The target is a retrotransposon gag domain-containing protein from Sesamum, possibly a single domain of it.

Target sequence: MGAPVEEQPGISFTEEVMKNELPVNYRTPAVAGYDGTTDPQEHLSRFENAALLHRYTDGIKCRVFVTTFARAAQQWFNQLPPAVIGNFREFHSLFLHSSQAAGSIRRPS

Starting nanobody (VHH), numbered sequentially along the chain: QVQLVESGGGVVQPGRSLRLSCAASGFTSSIDIMGWYRQAPGKQRELVASILVLSGRTNYADSVKGRFTISRDNSKNTMYLQMNSLKPEDTAVYYCATSEFGMGGEGNARHWGQGTQVTVSS

Predicted starting complex, target first:
């Protein structure tokens, strides 16, 4: 069954990422929300430490990482095209790239 | 200023192939996605294929999977769409597009080319 001509909402992740089920013992990570204004590398490091503690798999890391977003970061994620993120390495890179553009005087050129 | 110039469109018979090119100029960094869109008369513009610049991962519309291939020349910021096994339903104006993503006040940006006509008819 194919999707309608318009893309389904909230599916910036590939099907590979979306197929990951939350573990039976899932716990929300104890990581402060990221609003697009603070140090993105610090936020990533805190999240990855929580992910290691909880032994999240790659796809779960992607799905849970988005739950830490607020404000501008949430808006940014919601505007990503469908199927842009296929694993956490891609998410990691895109997040840092996009948040550096937001906070940097070095413009895309 | 980023500028996008498409080429390679034309009129071909069903079953034949075409290769579209998109040359991007006037930029030095920070294109996040490059893609091809198409618009047939009376229809909405639709995504055909895209490539994520950071990883090289590609995405295709279901209607073109297995027939079309998007690729990019890293050294020149040139994108290609190889279109094989063309069908009359592929007739459209094809546009290349780029996207830049950001969390700041400028937000996301998109640039479009002028379009190149592809016509598939007997």
């Amino acid at each position: 069954m194919g999707a309608p001509v318009e893309e389904q909402p909230g599916i910036s992740f590939t099907e590979e990422v979306m197929k990951n089920e939350l573990p039976v013992n899932y716990r929300t990570p104890a990581v402060a929300g990221y609003d697009g204004t603070t140090d993105p590398q610090e936020h990533l490091s805190r999240f990855e430490n929580a992910a290691l503690l909880h032994r999240y798999t790659d796809g779960i890391k992607c799905r849970v990482f988005v739950t830490t977003f607020a404000r501008a970061a949430q808006q940014w994620f919601n505007q990503l095209p469908p199927a842009v993120i296929g694993n956490f390495r891609e998410f990691h890179s895109l997040f840092l790239h996009s948040s550096q553009a937001a906070g940097s005087i070095r413009r895309p050129s | 200023q980023v500028q996008l110039v498409e080429s390679g469109g034309g009129v071909v018979q069903p079953g034949r192939s075409l290769r579209l090119s998109c040359a991007a100029s006037g930029f030095t960094s920070s294109i996040d996605i490059m893609g091809w869109y198409r618009q047939a008369p009376g229809k909405q513009r639709e995504l055909v294929a895209s490539i994520l610049v950071l990883s090289g991962r590609t995405n295709y519309a279901d209607s073109v999977k297995g027939r079309f291939t998007i690729s990019r020349d890293n050294s020149k910021n040139t994108m290609y769409l190889q279109m094989n096994s063309l069908k009359p339903e592929d007739t459209a104006v094809y546009y290349c597009a780029t996207s830049e993503f950001g969390m700041g006040g400028e937000g996301n940006a998109r640039h479009w080319g002028q379009g190149t006509q592809v016509t598939v008819s007997s």

All structures and outcomes here are computed predictions, and none rests on a binding measurement.

## Variant 1: G104R/N108P

G104R/N108P, in CDR3, leaves predicted binding essentially unchanged. R104 rests against target A102, which the glycine only grazed, while P108 trades a hydrogen bond to target Q79 for packing, and the pose shifts. Gain and loss may cancel. The starting design remains the reference, the best design so far.

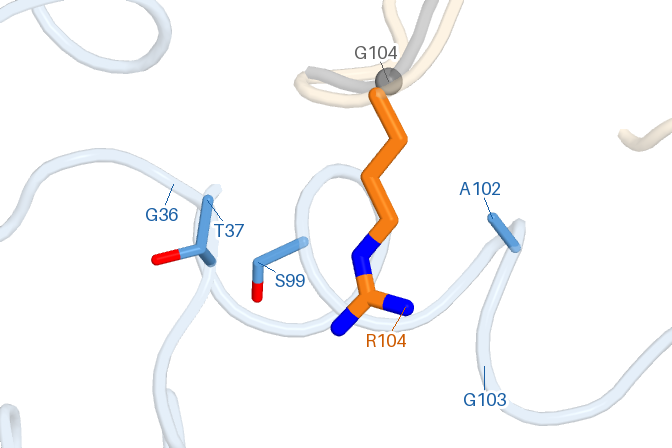
G104R near target S99 and A102, with the old side chain gray, the new one orange and target residues blue. These views use one predicted model apiece and draw its polar contacts as dashes; the discussion ignores those that don't recur across predictions.

## Variant 2: G102R/G105K

G102R/G105K, also in CDR3, comes out ahead in the prediction and becomes the reference. Binder G102 hardly reached target W76 and S98, whereas R102 packs against S98. Position 105 has no lasting contact before or after. The added packing is a plausible cause, though removing glycines could also stiffen the loop.

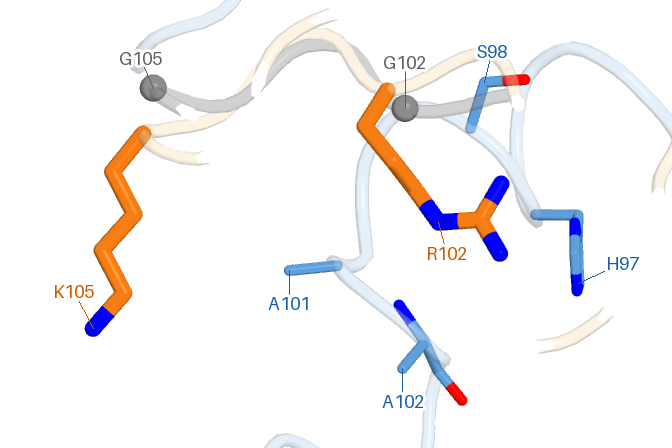
G102R/G105K with target H97, S98, A101 and A102.

## Variant 3: S30N

S30N, in CDR1, makes no real difference to predicted binding and is not kept. The serine only brushed target H97 and the asparagine finds no steady partner, so little seems to be at stake.

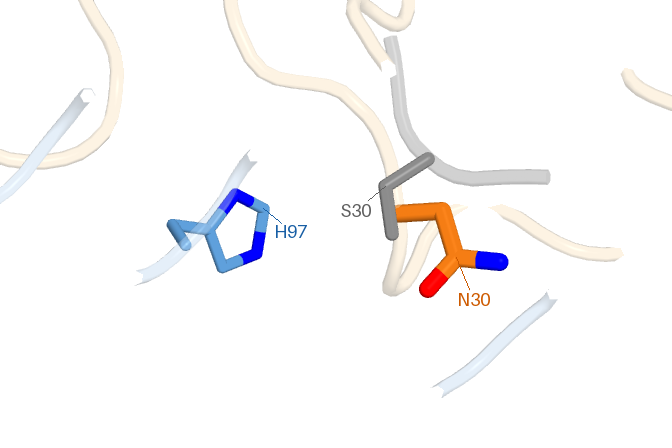
S30N beside target H97.

## Variant 4: L54V

L54V, in CDR2, is predicted to stabilize the complex and is carried forward. Leucine lay against target S93, L94 and H97; the shorter valine sits on E90 and S93 of that helix. Binder S55 gains a hydrogen bond to target E90, R57 gains one to the target V84 backbone, and F101 reaches target L94. Binder I33, R102 and M103 give up some packing. The smaller side chain probably lets its neighbors settle closer.

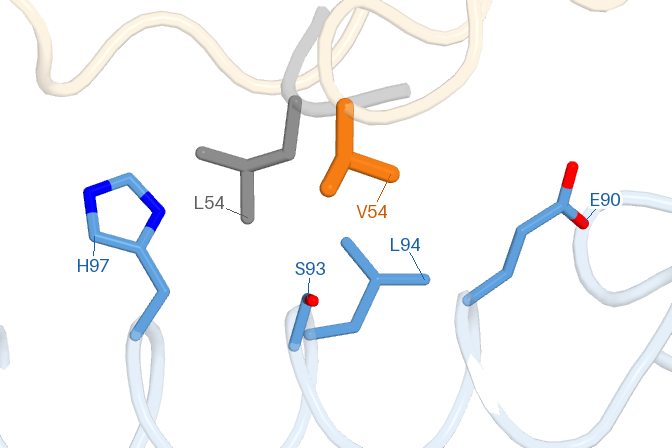
L54V with target E90, S93, L94 and H97.

## Variant 5: S29G/F101W

With S29G/F101W, predicted binding is sharply reduced, so the reference stays. In CDR3, F101 covered target L80, P81, V84 and L94 and hydrogen-bonded to S98 through its backbone. Tryptophan packs only against W76 and L80, and binder R57 loses its bond to V84. The larger ring may not fit this hydrophobic patch, although G29 in CDR1 also drops a faint contact with target H97.

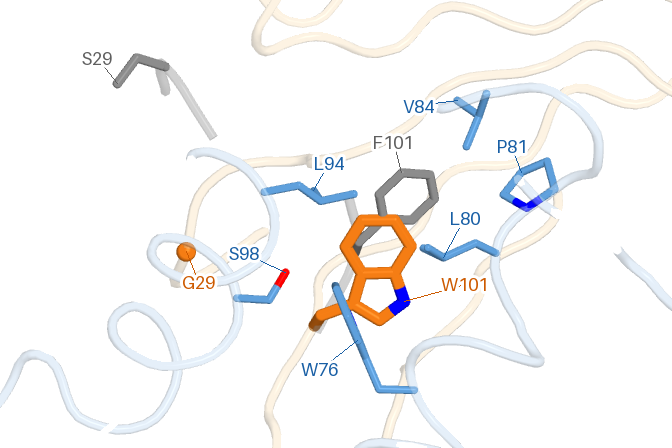
S29G/F101W with target W76, L80, P81, V84 and L94.

## Variant 6: M103Y

M103Y, in CDR3, comes out far behind in the prediction and is dropped. Methionine nestled among target Y34, A73, W76, F95, S98 and S99, bonding backbone to backbone with S98. Tyrosine keeps most of these neighbors and hydrogen-bonds to the F95 backbone, but loses A73 and the S98 bond. Binder R57 and F101 also lose contacts. This largely aromatic pocket seems to suit a flexible chain better than a rigid ring.

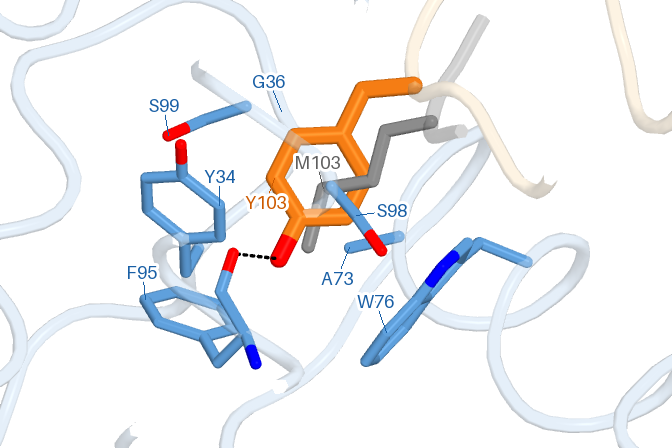
M103Y among target Y34, A73, W76, F95 and S98.

## Variant 7: F101I/R102G

F101I/R102G is predicted to destabilize the complex and is not adopted. Isoleucine only skims the target where phenylalanine packed firmly, and the backbone bond to target S98 disappears, as does the bond from binder S55 to target E90. Position 102 touches lightly either way, which suggests the missing ring matters more.

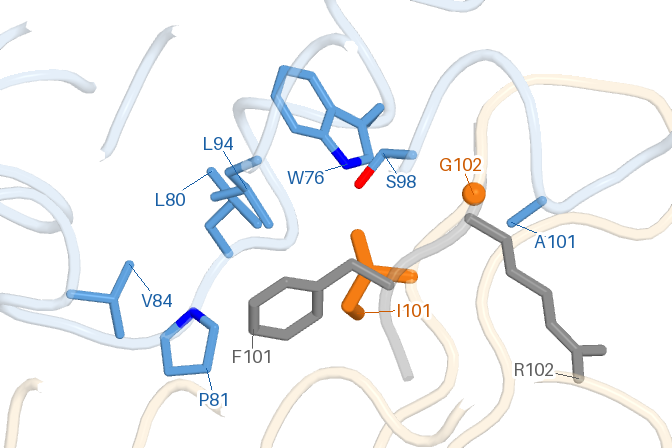
F101I/R102G with target W76, L80, P81 and S98.

## Variant 8: S30R/R57T

S30R/R57T greatly reduces predicted binding, and the reference stands. Binder S30 only grazed target H97, but R57 in CDR2 formed a salt bridge with target E90 and bonded to the V84 backbone. The variant cannot be placed reliably, so its contacts are unknown. A short, neutral threonine could not supply that salt bridge, which may explain the drop.

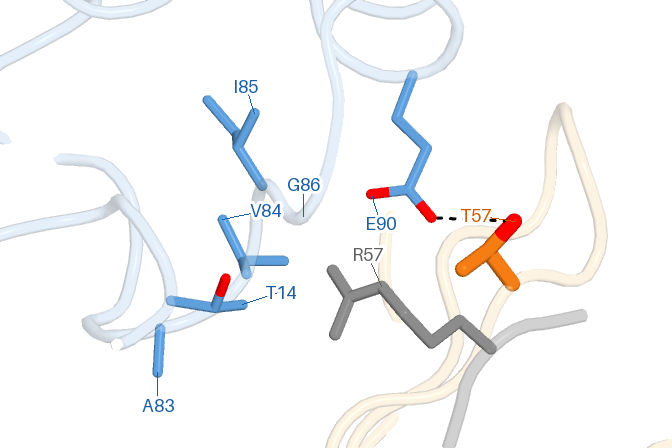
R57T with target T14, V84, G86 and E90.

## Variant 9: D32N/F101V

D32N/F101V falls far behind in the prediction and is discarded. In CDR1, D32 touched target L94 and hydrogen-bonded to H97, while binder F101 covered the hydrophobic patch. No dependable pose emerges for the variant. Valine is probably too small for that patch, but losing the aspartate's charge may contribute.

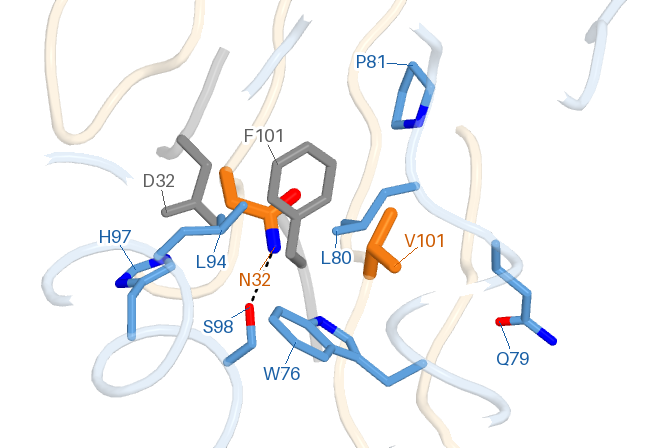
D32N/F101V with target L80, P81, L94 and H97.

## Variant 10: V54A/S55D

V54A/S55D, in CDR2, is predicted to destabilize the complex severely and is not kept. V54 rested on target E90 and S93, and S55 hydrogen-bonded to E90. The new arrangement is too uncertain to read, but alanine offers less packing surface, and aspartate would be expected to repel E90.

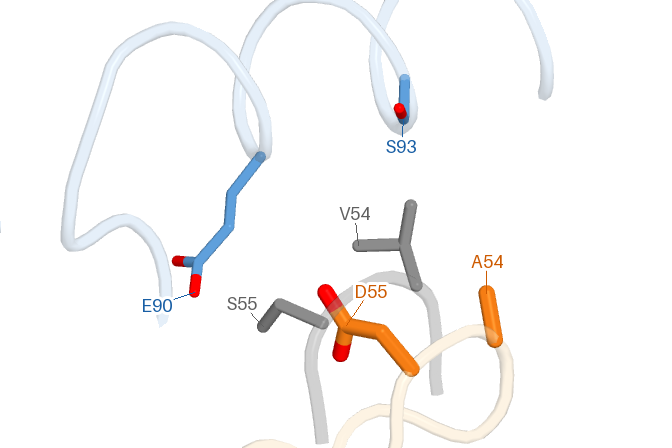
V54A/S55D beside target E90 and S93.

## Variant 11: D32P/S99L

Predicted binding is improved by D32P/S99L, which becomes the reference. Proline gives up the aspartate's hydrogen bond and packs against target L94 and H97. The pose shifts: binder I33 gains target P81 and L94, and the binder S30 backbone bonds to H97, while R57 loses its bond to target V84 and F101 leaves L94. Proline may hold CDR1 in a favorable shape. Binder position 99, in CDR3, has no steady contact as either residue, so any effect there is presumably indirect.

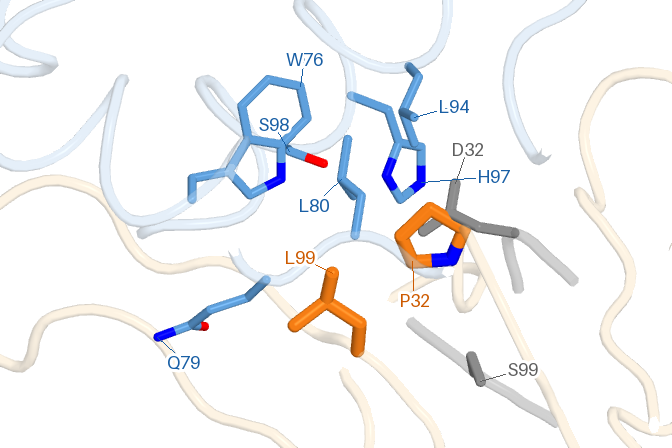
D32P/S99L with target W76, L80, L94 and H97.

## Variant 12: S29N/S30N

S29N/S30N comes out ahead in the prediction and is carried forward. Local contacts do not explain this: N29 loses a faint touch on target H97, and N30 loses the backbone bond to it. The gains appear in CDR3, where E100 hydrogen-bonds to target H97, R102 to the H97 backbone, and the F101 backbone to target W76. S30N alone was neutral earlier, but in a different background, so N29 cannot take sole credit.

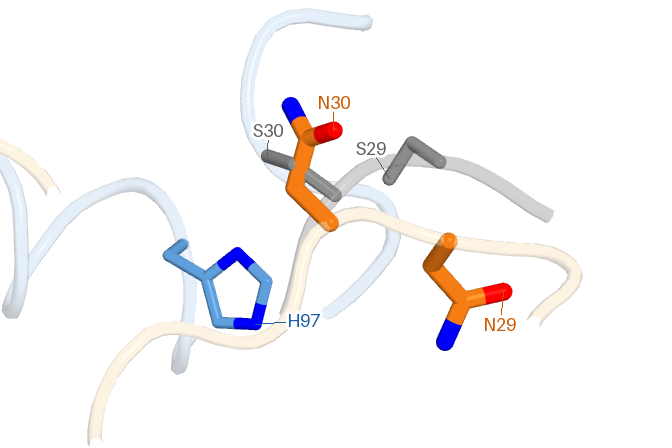
S29N/S30N near target H97.

## Variant 13: L52N/R102L

L52N/R102L reduces predicted binding steeply and is dropped. In CDR2, L52 lay against target V84 and E90, whereas the polar asparagine scarcely reaches V84. L102 packs against target S98, A101 and A102 but lacks arginine's bond to the H97 backbone. The pose shifts, and binder V54 leaves target S93. Either replacement could be responsible.

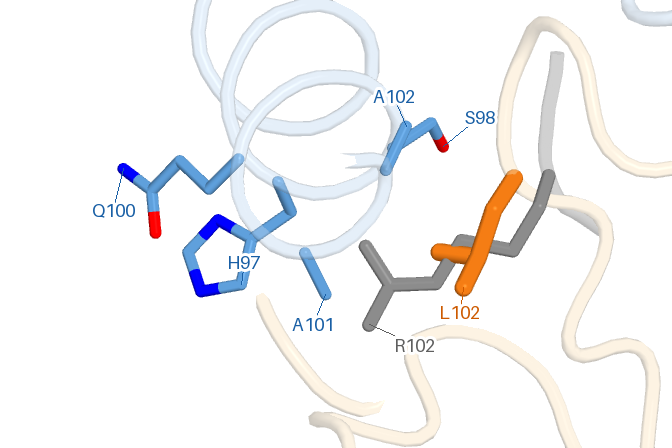
R102L with target H97, S98, A101 and A102.

## Variant 14: L52R/E100Q

L52R/E100Q lands far behind in the prediction, leaving the reference in place. No trustworthy pose shows what replaces L52's packing on target V84 and E90, or E100's bond to target H97. Arginine may be too long and polar beside V84, and glutamine may be a weaker partner for the histidine.

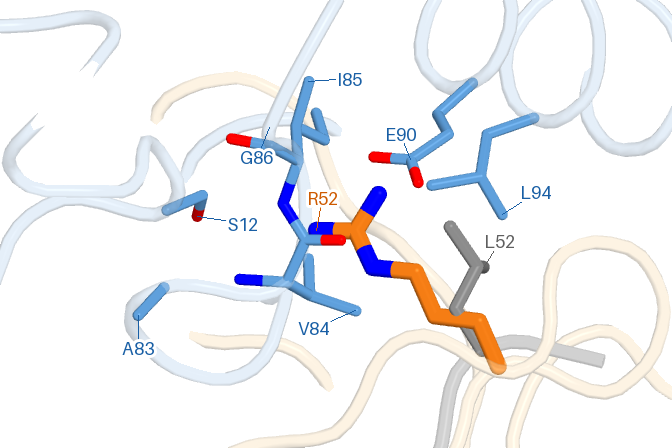
L52R laid onto the reference pose, with target V84, E90 and L94.

## Variant 15: R57K/E100D

R57K/E100D is predicted to destabilize the complex greatly and is rejected. R57 lay along target T14 and G86 and paired with E90, while binder E100 bonded to target H97. The variant has no reliable placement. Both charges are preserved, so reach or hydrogen-bond geometry probably matters at one or both positions.

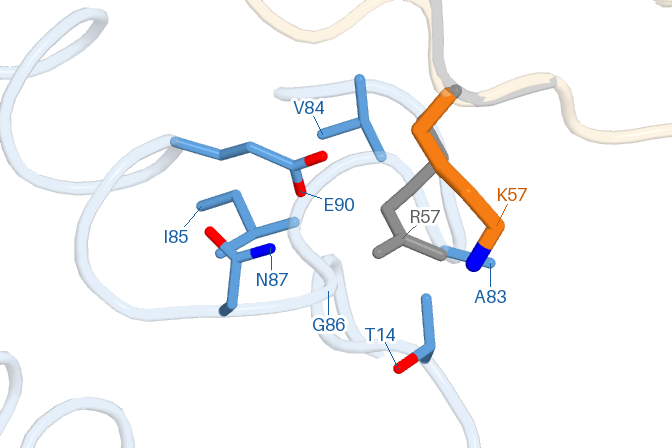
R57K laid onto the reference pose, with target T14, G86 and E90.

## Variant 16: R57S/G104D

Predicted binding is much reduced with R57S/G104D, and the reference holds. The pose is again uncertain. Serine cannot reproduce arginine's salt bridge to target E90, and aspartate adds bulk and charge where binder G104 just brushed target A72. Both could hurt.

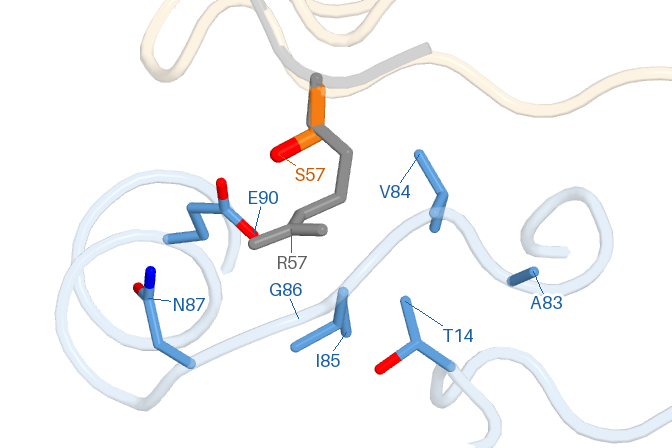
R57S laid onto the reference pose, with target T14, G86 and E90.

## Variant 17: S55Y/R102K

S55Y/R102K comes out behind in the prediction and is not kept. Tyrosine spreads over target R89, E90 and S93 but loses serine's hydrogen bond to E90, and binder V54 slips off S93. Lysine makes only glancing contacts in place of arginine's bond to the target H97 backbone. The extra packing apparently does not repay these losses.

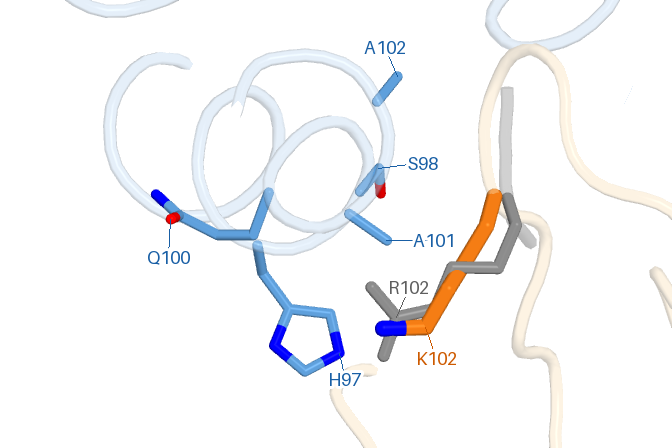
R102K with target H97, S98 and A101.

## What the predictions favor

The best design is variant 12, which carries S29N/S30N/D32P/L54V/S99L/G102R/G105K. It is predicted to be far ahead of the start, with a confidently modelled interface.

Final sequence: QVQLVESGGGVVQPGRSLRLSCAASGFTNNIPIMGWYRQAPGKQRELVASILVVSGRTNYADSVKGRFTISRDNSKNTMYLQMNSLKPEDTAVYYCATLEFRMGKEGNARHWGQGTQVTVSS

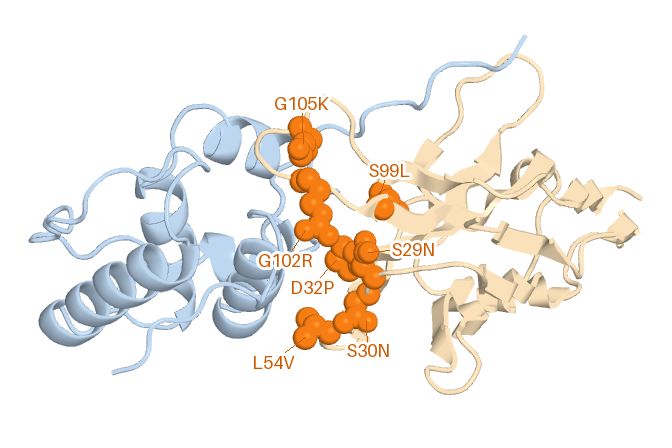
The final complex, with the target pale blue, the binder pale orange and side chains that differ from the start as orange spheres.

In CDR3, the predictions favor phenylalanine at 101, against target Q79, L80 and P81, and methionine at 103, in the pocket around target Y34, W76 and F95. Beside them, binder E100 and R102 supply hydrogen bonds to target H97.

In CDR2, they favor surrounding target E90 with a hydrophobic L52, a small hydrogen-bonding S55 and a salt-bridging R57, with a compact valine at 54 against target S93. In CDR1, nonpolar P32 and I33 together cover target H97, P81, V84 and L94.

The clearest thing to avoid is tyrosine at binder position 103. The predictions also disfavor resizing F101, replacing R57, E100 or R102, making position 52 polar, and placing an acid beside target E90, though these lessons all come from paired replacements and are less certain for any single position.